The target is the UPF0235 protein EYO32_09865 from Rhodospirillales.

Target sequence: MVAPSNLFYIVNDKFRVIVRLTPKASQNSIVSLAHETDGSVVIKTSVTATPEAGKANTALLKLLATEWKLPKSSLSIIKGATTRRKIIEIAKDRQIVEPVLTAWIKRRANKNVYLER

Starting minibinder sequence: SHPSPKEMIARRARRMRREGASKSDILFHLRLNYLAYYVALAAALREEGGEEEEEEEEAERRSRRYWRYGERTYRRIAAQ

Here is the predicted structure of the unmutated complex.
């Protein structure tokens, strides 16, 4: 199956998001948005946790839940559990998630301009 | 080897239209993902050592225009 190319997309009224995870990093952070060689846009993330026993995946979901102020239980990895590139599904009504994601991406656009000082 | 990120966004918008998605849903998809594309572009240009002032102005300009890109793209799709 060809991987989805859009950063955000909807399947069965639930948002999906593409993430690239670097485990064993120096800090837990949402690093940037990046273009991948296949033309997709992904959220680059890092966690300090190791990849073993799903630890990095658990840390990733906690990181995203905190960032978006969504319940961790509403986030799941539906593809790529054992690879760096993952698809996250947000099991909340689209009406709830839309303003969260919109505000989040707008903050990153403004943050890029602000932080370049 | 792959279509551009902007073309991939438009491709999914066309599929959404075929599947009966509303205008507001298609516009939301277009606007959200075009803004994400420009945020990623700005980050990539900074990593390549471009002039910060020009990059800031370009990123800001494109952020302000994402609404227009989404609306323009929607009109093209609706005309098909």
């Amino acid at each position: 199956m060809v991987a989805p190319s859009n950063l955000f997309y909807i399947v069965n009224d639930k948002f999906r998001v593409i993430v690239r995870l670097t485990p064993k990093a120096s800090q837990n952070s949402i690093v940037s948005l990046a273009h991948e060689t296949d033309g997709s846009v992904v959220i680059k993330t890092s966690v300090t946790a190791t990849p073993e026993a799903g630890k990095a995946n658990t840390a990733l979901l906690k990181l995203l839940a905190t960032e978006w102020k969504l319940p961790k239980s509403s986030l799941s990895i539906i593809k790529g559990a054992t690879t760096r590139r993952k698809i996250i599904e947000i099991a909340k009504d689209r009406q709830i998630v839309e303003p969260v994601l919109t505000a989040w991406i707008k903050r990153r656009a403004n943050k890029n301009v602000y932080l370049e000082r | 080897s792959h279509p551009s990120p902007k073309e991939m966004i438009a491709r999914r918008a066309r599929r959404m239209r075929r599947e009966g998605a509303s205008k507001s849903d298609i516009l939301f998809h277009l606007r959200l993902n075009y803004l994400a594309y420009y945020v990623a572009l700005a980050a990539a240009l900074r990593e390549e050592g471009g002039e910060e002032e020009e990059e800031e102005e370009e990123a800001e300009r494109r952020s302000r225009r994402y609404w227009r890109y989404g609306e323009r793209t929607y009109r093209r799709i609706a005309a098909q």

All structures and effects described here were computed, and none was measured in an experiment.

The first variant, A40E, was predicted to bind more weakly than the starting design. Ala40, in the binder's second helix, had rested against Leu33, Ala34 and His35 of a target strand. With glutamate there, no reliable binding arrangement emerged. A longer, charged side chain probably fitted poorly where a methyl group had sufficed.

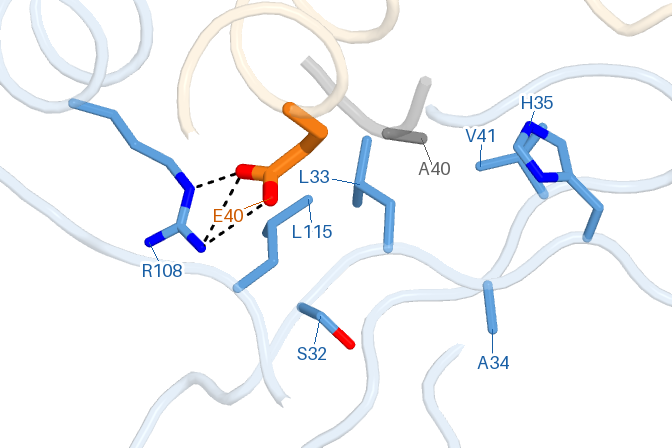
A40E near target Leu33, Ala34 and His35, with the old side chain gray, the new one orange and target residues blue. Dashes in these pictures mark polar contacts in a single prediction; the description keeps to bonds found in a majority of the models.

With E52S, predicted affinity fell sharply. Glu52 lay in a binder loop and had no consistent contact with the target, yet the serine variant could not be placed with confidence. The contacts do not explain this loss.

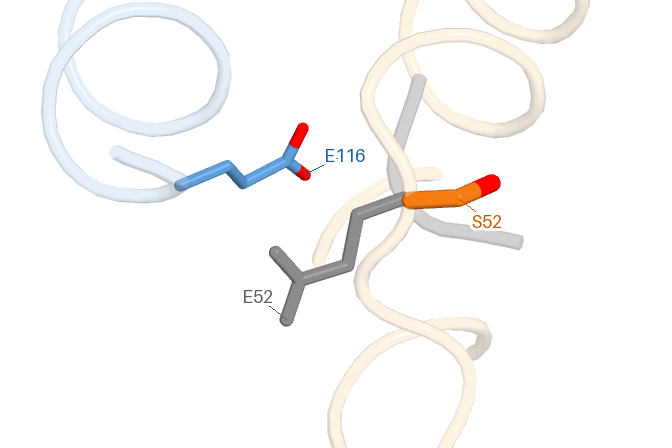
E52S laid onto the earlier design's pose, with target Glu116.

L32D sent computed binding far down. Leu32, in the second helix, had nestled among target Phe8, Leu101 and Ile105, and its replacement left the complex uncertain. Burying an aspartate in such a hydrophobic patch would strip water from its charge while giving up leucine's nonpolar surface, a likely cause of the drop.

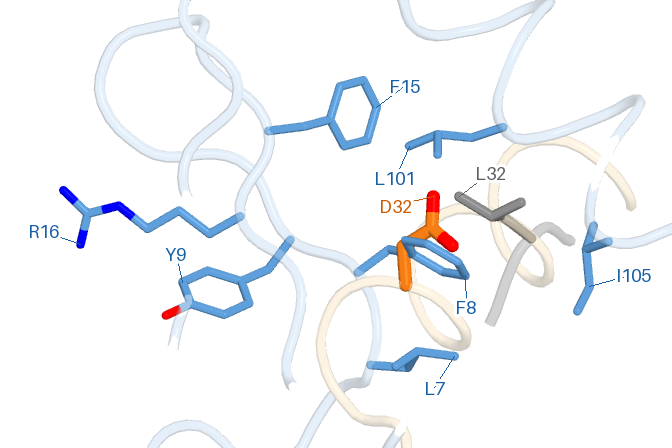
L32D laid onto the earlier design's pose, with target Phe8, Leu101 and Ile105.

Predicted affinity fell with R12E. Arg12, in the first helix, had lain against target Tyr9, whereas the glutamate variant had no dependable pose. A negative charge may be unwelcome here, although no lost salt bridge accounted for the result.

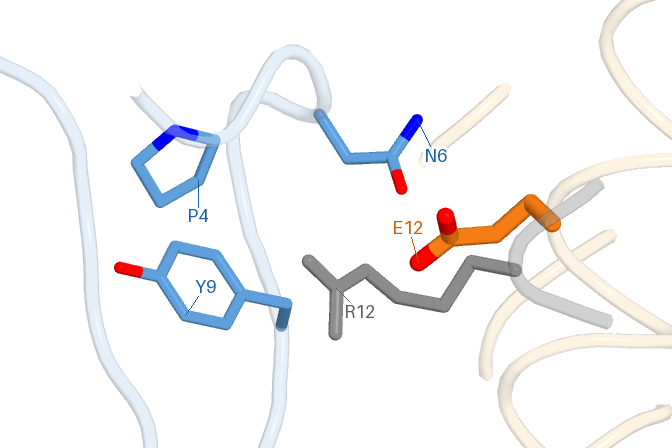
R12E laid onto the earlier design's pose, with target Asn6 and Tyr9.

The D25A variant was predicted to bind more tightly and became the best design so far. Asp25, in the second helix, had formed a salt bridge with target Arg94 but also sat near the like charge of target Glu98. Alanine only grazed Arg94, the binder shifted, and its Trp67 reached target Thr102. Relief of the repulsion, together with the new fit, may have outweighed the lost salt bridge.

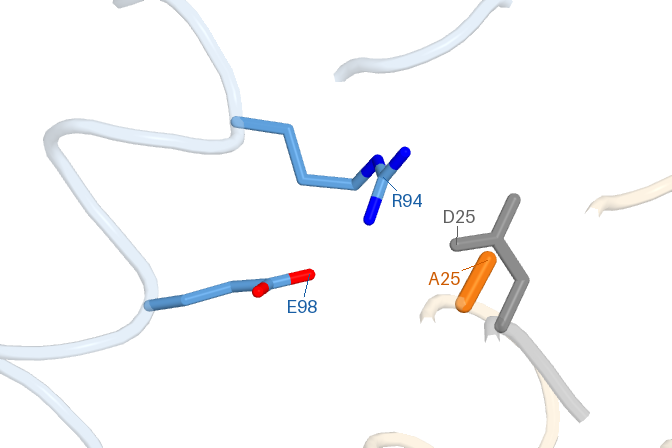
D25A with target Arg94 and Glu98.

Adding M8R left computed binding about the same, and it was not kept. Met8, in the first helix, had touched target Pro4. Arginine instead leaned on target Gly39 and hydrogen-bonded to the backbone of target Asp38, apparently trading one modest interaction for another.

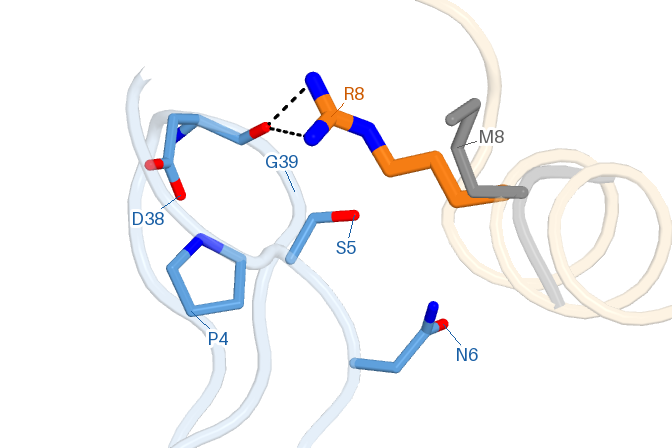
M8R with target Pro4, Asp38 and Gly39.

F28A and T73V together raised predicted affinity, and both were carried forward. Phe28, in the second helix, had pressed against target Phe15 and Glu98, which alanine merely brushed. Position 73, in the third helix, had no stable target contact as either residue.

The binder shifted again: its Met16 met target Ile10, while Ser24 hydrogen-bonded to target Arg94 and Ala25 settled against that same arginine. Binder Leu35, Tyr38 and Val39 lost contacts with target Lys106, Ala109 and Leu33, respectively. Removing the ring may have let the helix reseat, but neither substitution was tested alone.

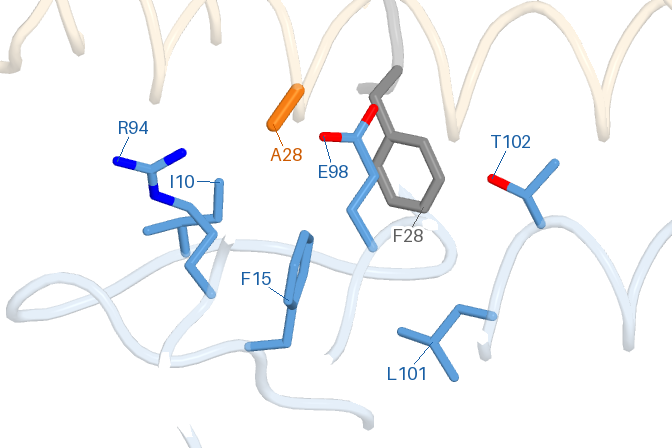
F28A with target Ile10, Phe15, Arg94 and Glu98.

The combination I9H, A25D and L32T was predicted to bind much more weakly than the best design so far. Binder Ile9, in the first helix, had contacted target Ser5, and Ala25 had contacted target Arg94. Leu32 had by then been surrounded by target Phe8, Phe15, Leu101, Thr102 and Ile105. No credible pose remained. A shorter, more polar threonine would fill that pocket poorly, though the other substitutions may have contributed.

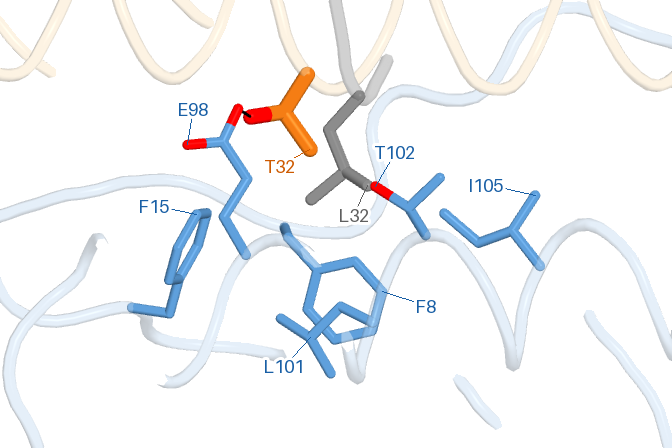
L32T with target Phe8, Phe15, Leu101 and Ile105.

Computed binding went down steeply with Y37W and E47F, both in the second helix. Tyr37 had touched target Ala3, and Glu47 had made a salt bridge with target Arg117. The variant's placement was unresolved. Phenylalanine could not keep that charge pair and tryptophan may have been too bulky, but their effects could not be separated.

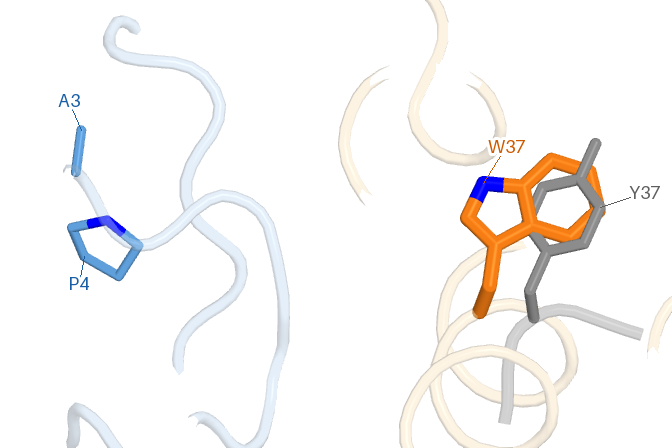
Y37W with target Ala3 and Pro4.

Pairing I9M with L32F caused a large fall in predicted affinity. The substitutions replaced the binder's contact residue for target Ser5 and its occupant of the hydrophobic pocket, and the model found no convincing complex. If position 32 was responsible, hydrophobicity alone was not enough, and a rigid ring could not stand in for leucine's branched shape.

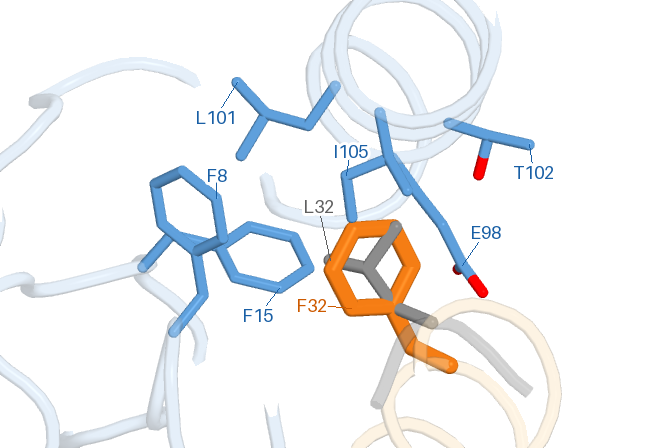
L32F with target Phe8, Phe15, Leu101 and Ile105.

A variant carrying I9Q, N33F and A43S was predicted to bind far more weakly. Ile9 had touched target Ser5, while Ala43 had no lasting partner. Asn33, in the second helix, had contacted target Asn6 and hydrogen-bonded to the backbone of target Leu7 and Phe8. Phenylalanine's side chain cannot make those bonds, which may be why no trustworthy pose was found. However, all three variants that replaced Ile9 lost heavily, so that position also remained a suspect.

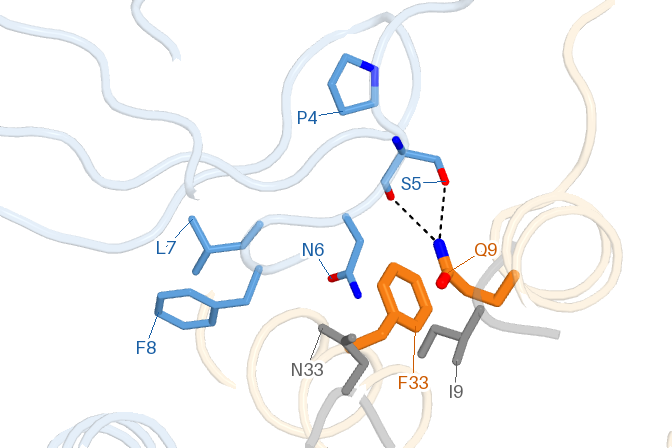
N33F and I9Q with target Ser5, Asn6, Leu7 and Phe8.

M8R, tried again on the current background, left predicted affinity essentially unchanged and was set aside. Met8 had touched target Ser5 and made a backbone hydrogen bond with target Asn6. Arginine kept only the Ser5 contact, suggesting that the position tolerated either long side chain.

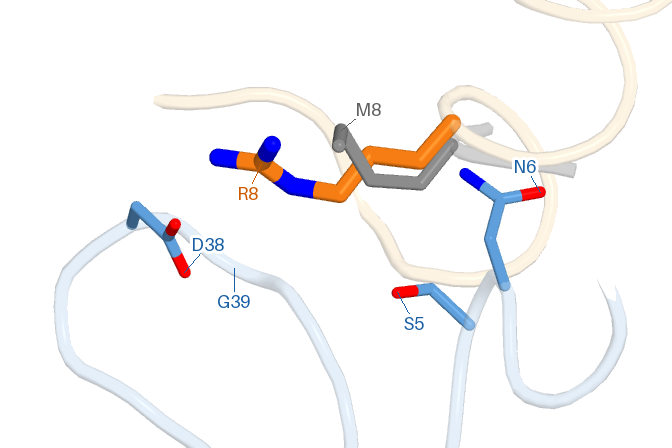
M8R with target Ser5 and Asn6.

With A36I, computed binding stayed about level, and alanine was retained. Ala36, in the second helix, had touched only target Ile105, whereas isoleucine also reached target Pro4, Leu7 and Phe8. Binder His29 gained a hydrogen bond to target Asn6, but Leu32 lost touch with target Thr102. There was evidently room for a larger hydrophobic group, without a net benefit.

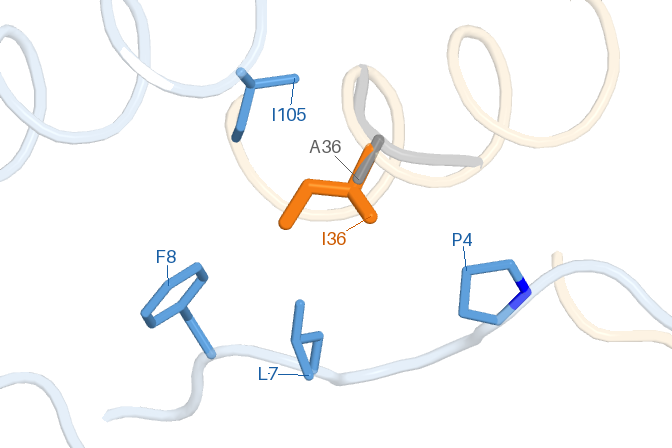
A36I with target Pro4, Leu7, Phe8 and Ile105.

A25D, H29F and R31N, all in the second helix, together made little difference to predicted affinity and were not adopted. Where Ala25 had simply touched target Arg94, aspartate restored the salt bridge. It also contacted target Ile10 and hydrogen-bonded to the backbone of target Asp13, at the price of approaching that residue's negative charge. Phe29 spread over target Phe8, Tyr9 and Ile10, an area His29 had only skimmed, while Asn31 gave up Arg31's salt bridge with target Glu98.

The contacts of binder Met16 with target Ile10, Ser24 with target Arg94 and Asn33 with target Asn6 also disappeared. Gains and losses seem to have cancelled, and aspartate at position 25 was tolerable in this setting.

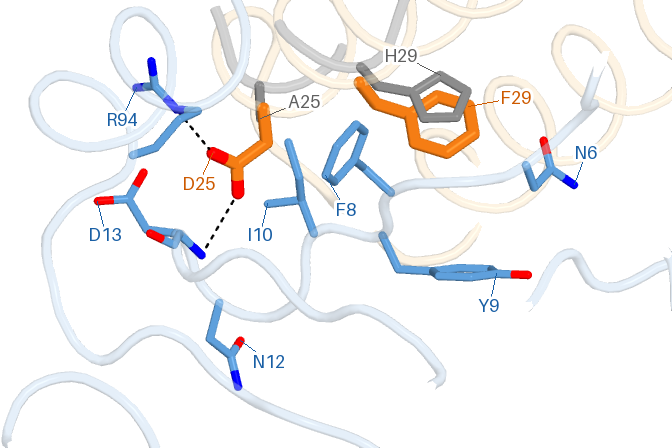
A25D and H29F with target Phe8, Tyr9, Ile10, Asp13 and Arg94.

Predicted affinity rose with R12Q, which gave a new best design so far. Arg12 had lain along target Asn6 and Tyr9, but glutamine made only a glancing contact with Asn6. As the binder shifted, its Ala28, Ala36 and Tyr38 met target Glu98, Phe8 and Ala109, respectively. The Met16 contact with target Ile10 and the Arg31 salt bridge with target Glu98 were lost. The benefit probably came from reseating the second helix. Since the similarly sized glutamate had done worse than arginine earlier, neutrality may have mattered as well as length.

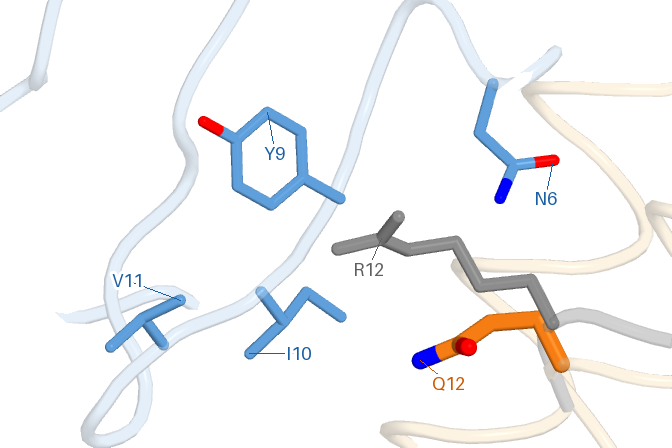
R12Q with target Asn6 and Tyr9.

S63V with V73T, both in the third helix, drove computed binding far down. Ser63 had just reached target Ala109 and Asn110, and Val73 had no persistent target contact. The variant could not be positioned reliably, and the contacts offered no clear reason.

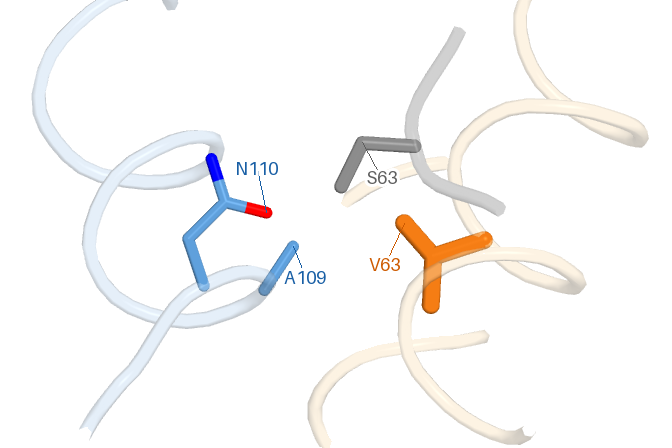
S63V laid onto the earlier design's pose, with target Ala109 and Asn110.

The variant combining M8R, S24D and S63V was predicted to bind more tightly, and all three substitutions were kept. Arg8 preserved methionine's contact with target Ser5, added hydrogen bonds to Ser5 and the backbone of target Asp38, and lay against target Gly39. Asp24 lost serine's hydrogen bond and stayed only marginally in touch with target Arg94. Val63 rested on target Lys106, whose long carbon chain can suit a nonpolar neighbor. Binder Ala36, Ala40 and Ala59 lost contacts with target Phe8, Val41 and Asn110, respectively.

No single substitution could be credited, particularly as M8R alone had twice been neutral. Val63 was acceptable here, which hinted that the preceding loss involved V73T or that particular pairing.

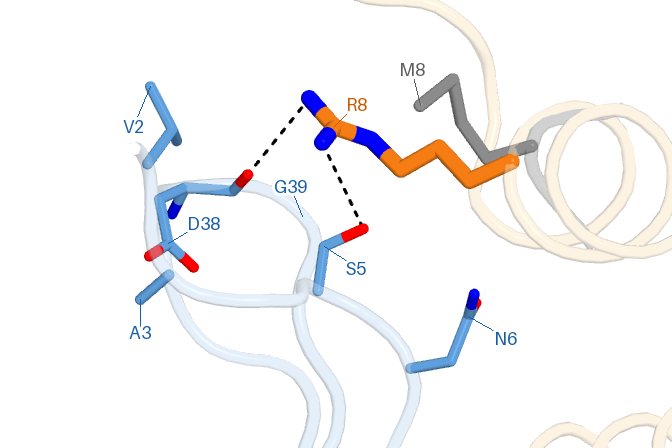
M8R with target Ser5, Asp38 and Gly39.

Predicted affinity fell with R8M, Q12R and A28L. Met8 kept the contact with target Gly39 but lost arginine's hydrogen bonds. Arg12 returned to target Tyr9, and Leu28 extended alanine's contact with target Glu98 to Phe15 and Arg94. Binder Ala40, Leu41 and Trp67 also gained contacts with target Val41, His35 and Lys106, respectively. The decline despite this added contact was consistent with the earlier results for Gln12 and Ala28, without singling out a cause.

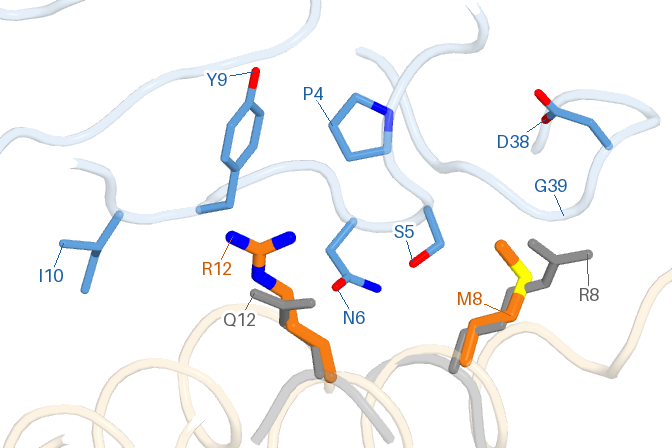
R8M and Q12R with target Ser5, Tyr9, Asp38 and Gly39.

A42K and A43E, in the second helix, left computed binding roughly where it was and were not carried forward. Both alanines had been at the fringe of the interface, near target Asn112. Lys42 hydrogen-bonded to the backbone of target Ala109. Glu43 touched target Ser32, hydrogen-bonded to the backbone of target Leu33 and formed a salt bridge with target Arg108. Binder Leu41, Arg46 and Trp67 additionally met target His35, Val113 and Lys106, respectively. The new polar bonds may only have repaid the cost of displacing water.

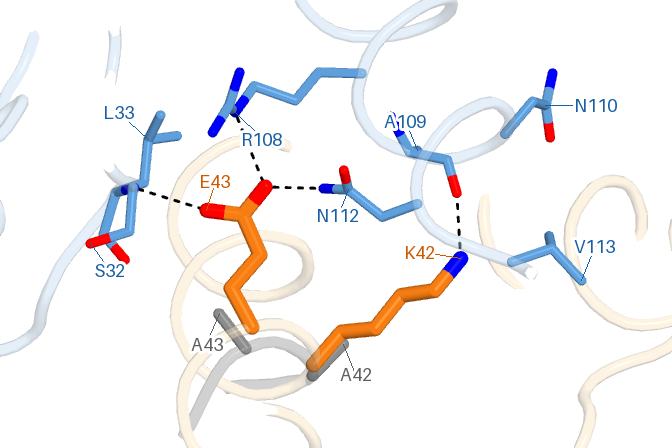
A43E and A42K with target Ser32, Leu33, Arg108 and Ala109.

The best design overall carried M8R, R12Q, S24D, D25A, F28A, S63V and T73V. It was predicted to bind far more tightly than the starting design, with a confidently modelled interface.

Final sequence: SHPSPKERIARQARRMRREGASKDAILAHLRLNYLAYYVALAAALREEGGEEEEEEEEAERRVRRYWRYGERVYRRIAAQ

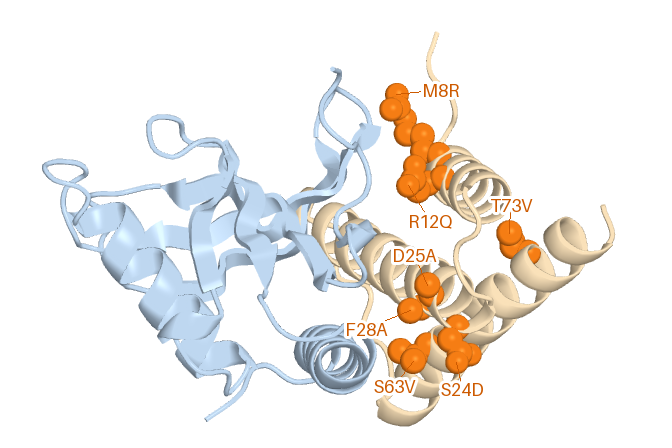
The final complex, with the target pale blue, the binder pale orange and side chains that differ from the start as orange spheres.

The predictions favor a binder whose second helix carries the interface. Leucine at position 32 fills the pocket of target Phe8, Phe15, Leu101 and Thr102, and asparagine at 33 bonds to the backbone of target Leu7 and Phe8. Binder Leu35, Tyr38 and Val39 cover the target helix around Ile105 and Ala109, while Tyr37 meets target His35 and a small Ala40 fits against target Leu33 to His35. Small, neutral side chains at 25 and 28 suit the surface near target Arg94 and Glu98, and glutamine is favored over either charged residue tried at 12. Arg8 at the target's loops, and Val63 and Trp67 at target Lys106 and Thr102, provide supporting contacts whose individual benefit was not established.

The predictions argue against a negative charge at binder positions 12, 32 or 40 and against E52S. With less certainty, they also discourage threonine or an aromatic ring at 32 and the replacement of Ile9, Asn33, Tyr37, Glu47 or Val73. Extra bulk and extra polar bonds at the rim brought no clear predicted gain, whereas most improvements came with shorter side chains and a shift in how the binder sat.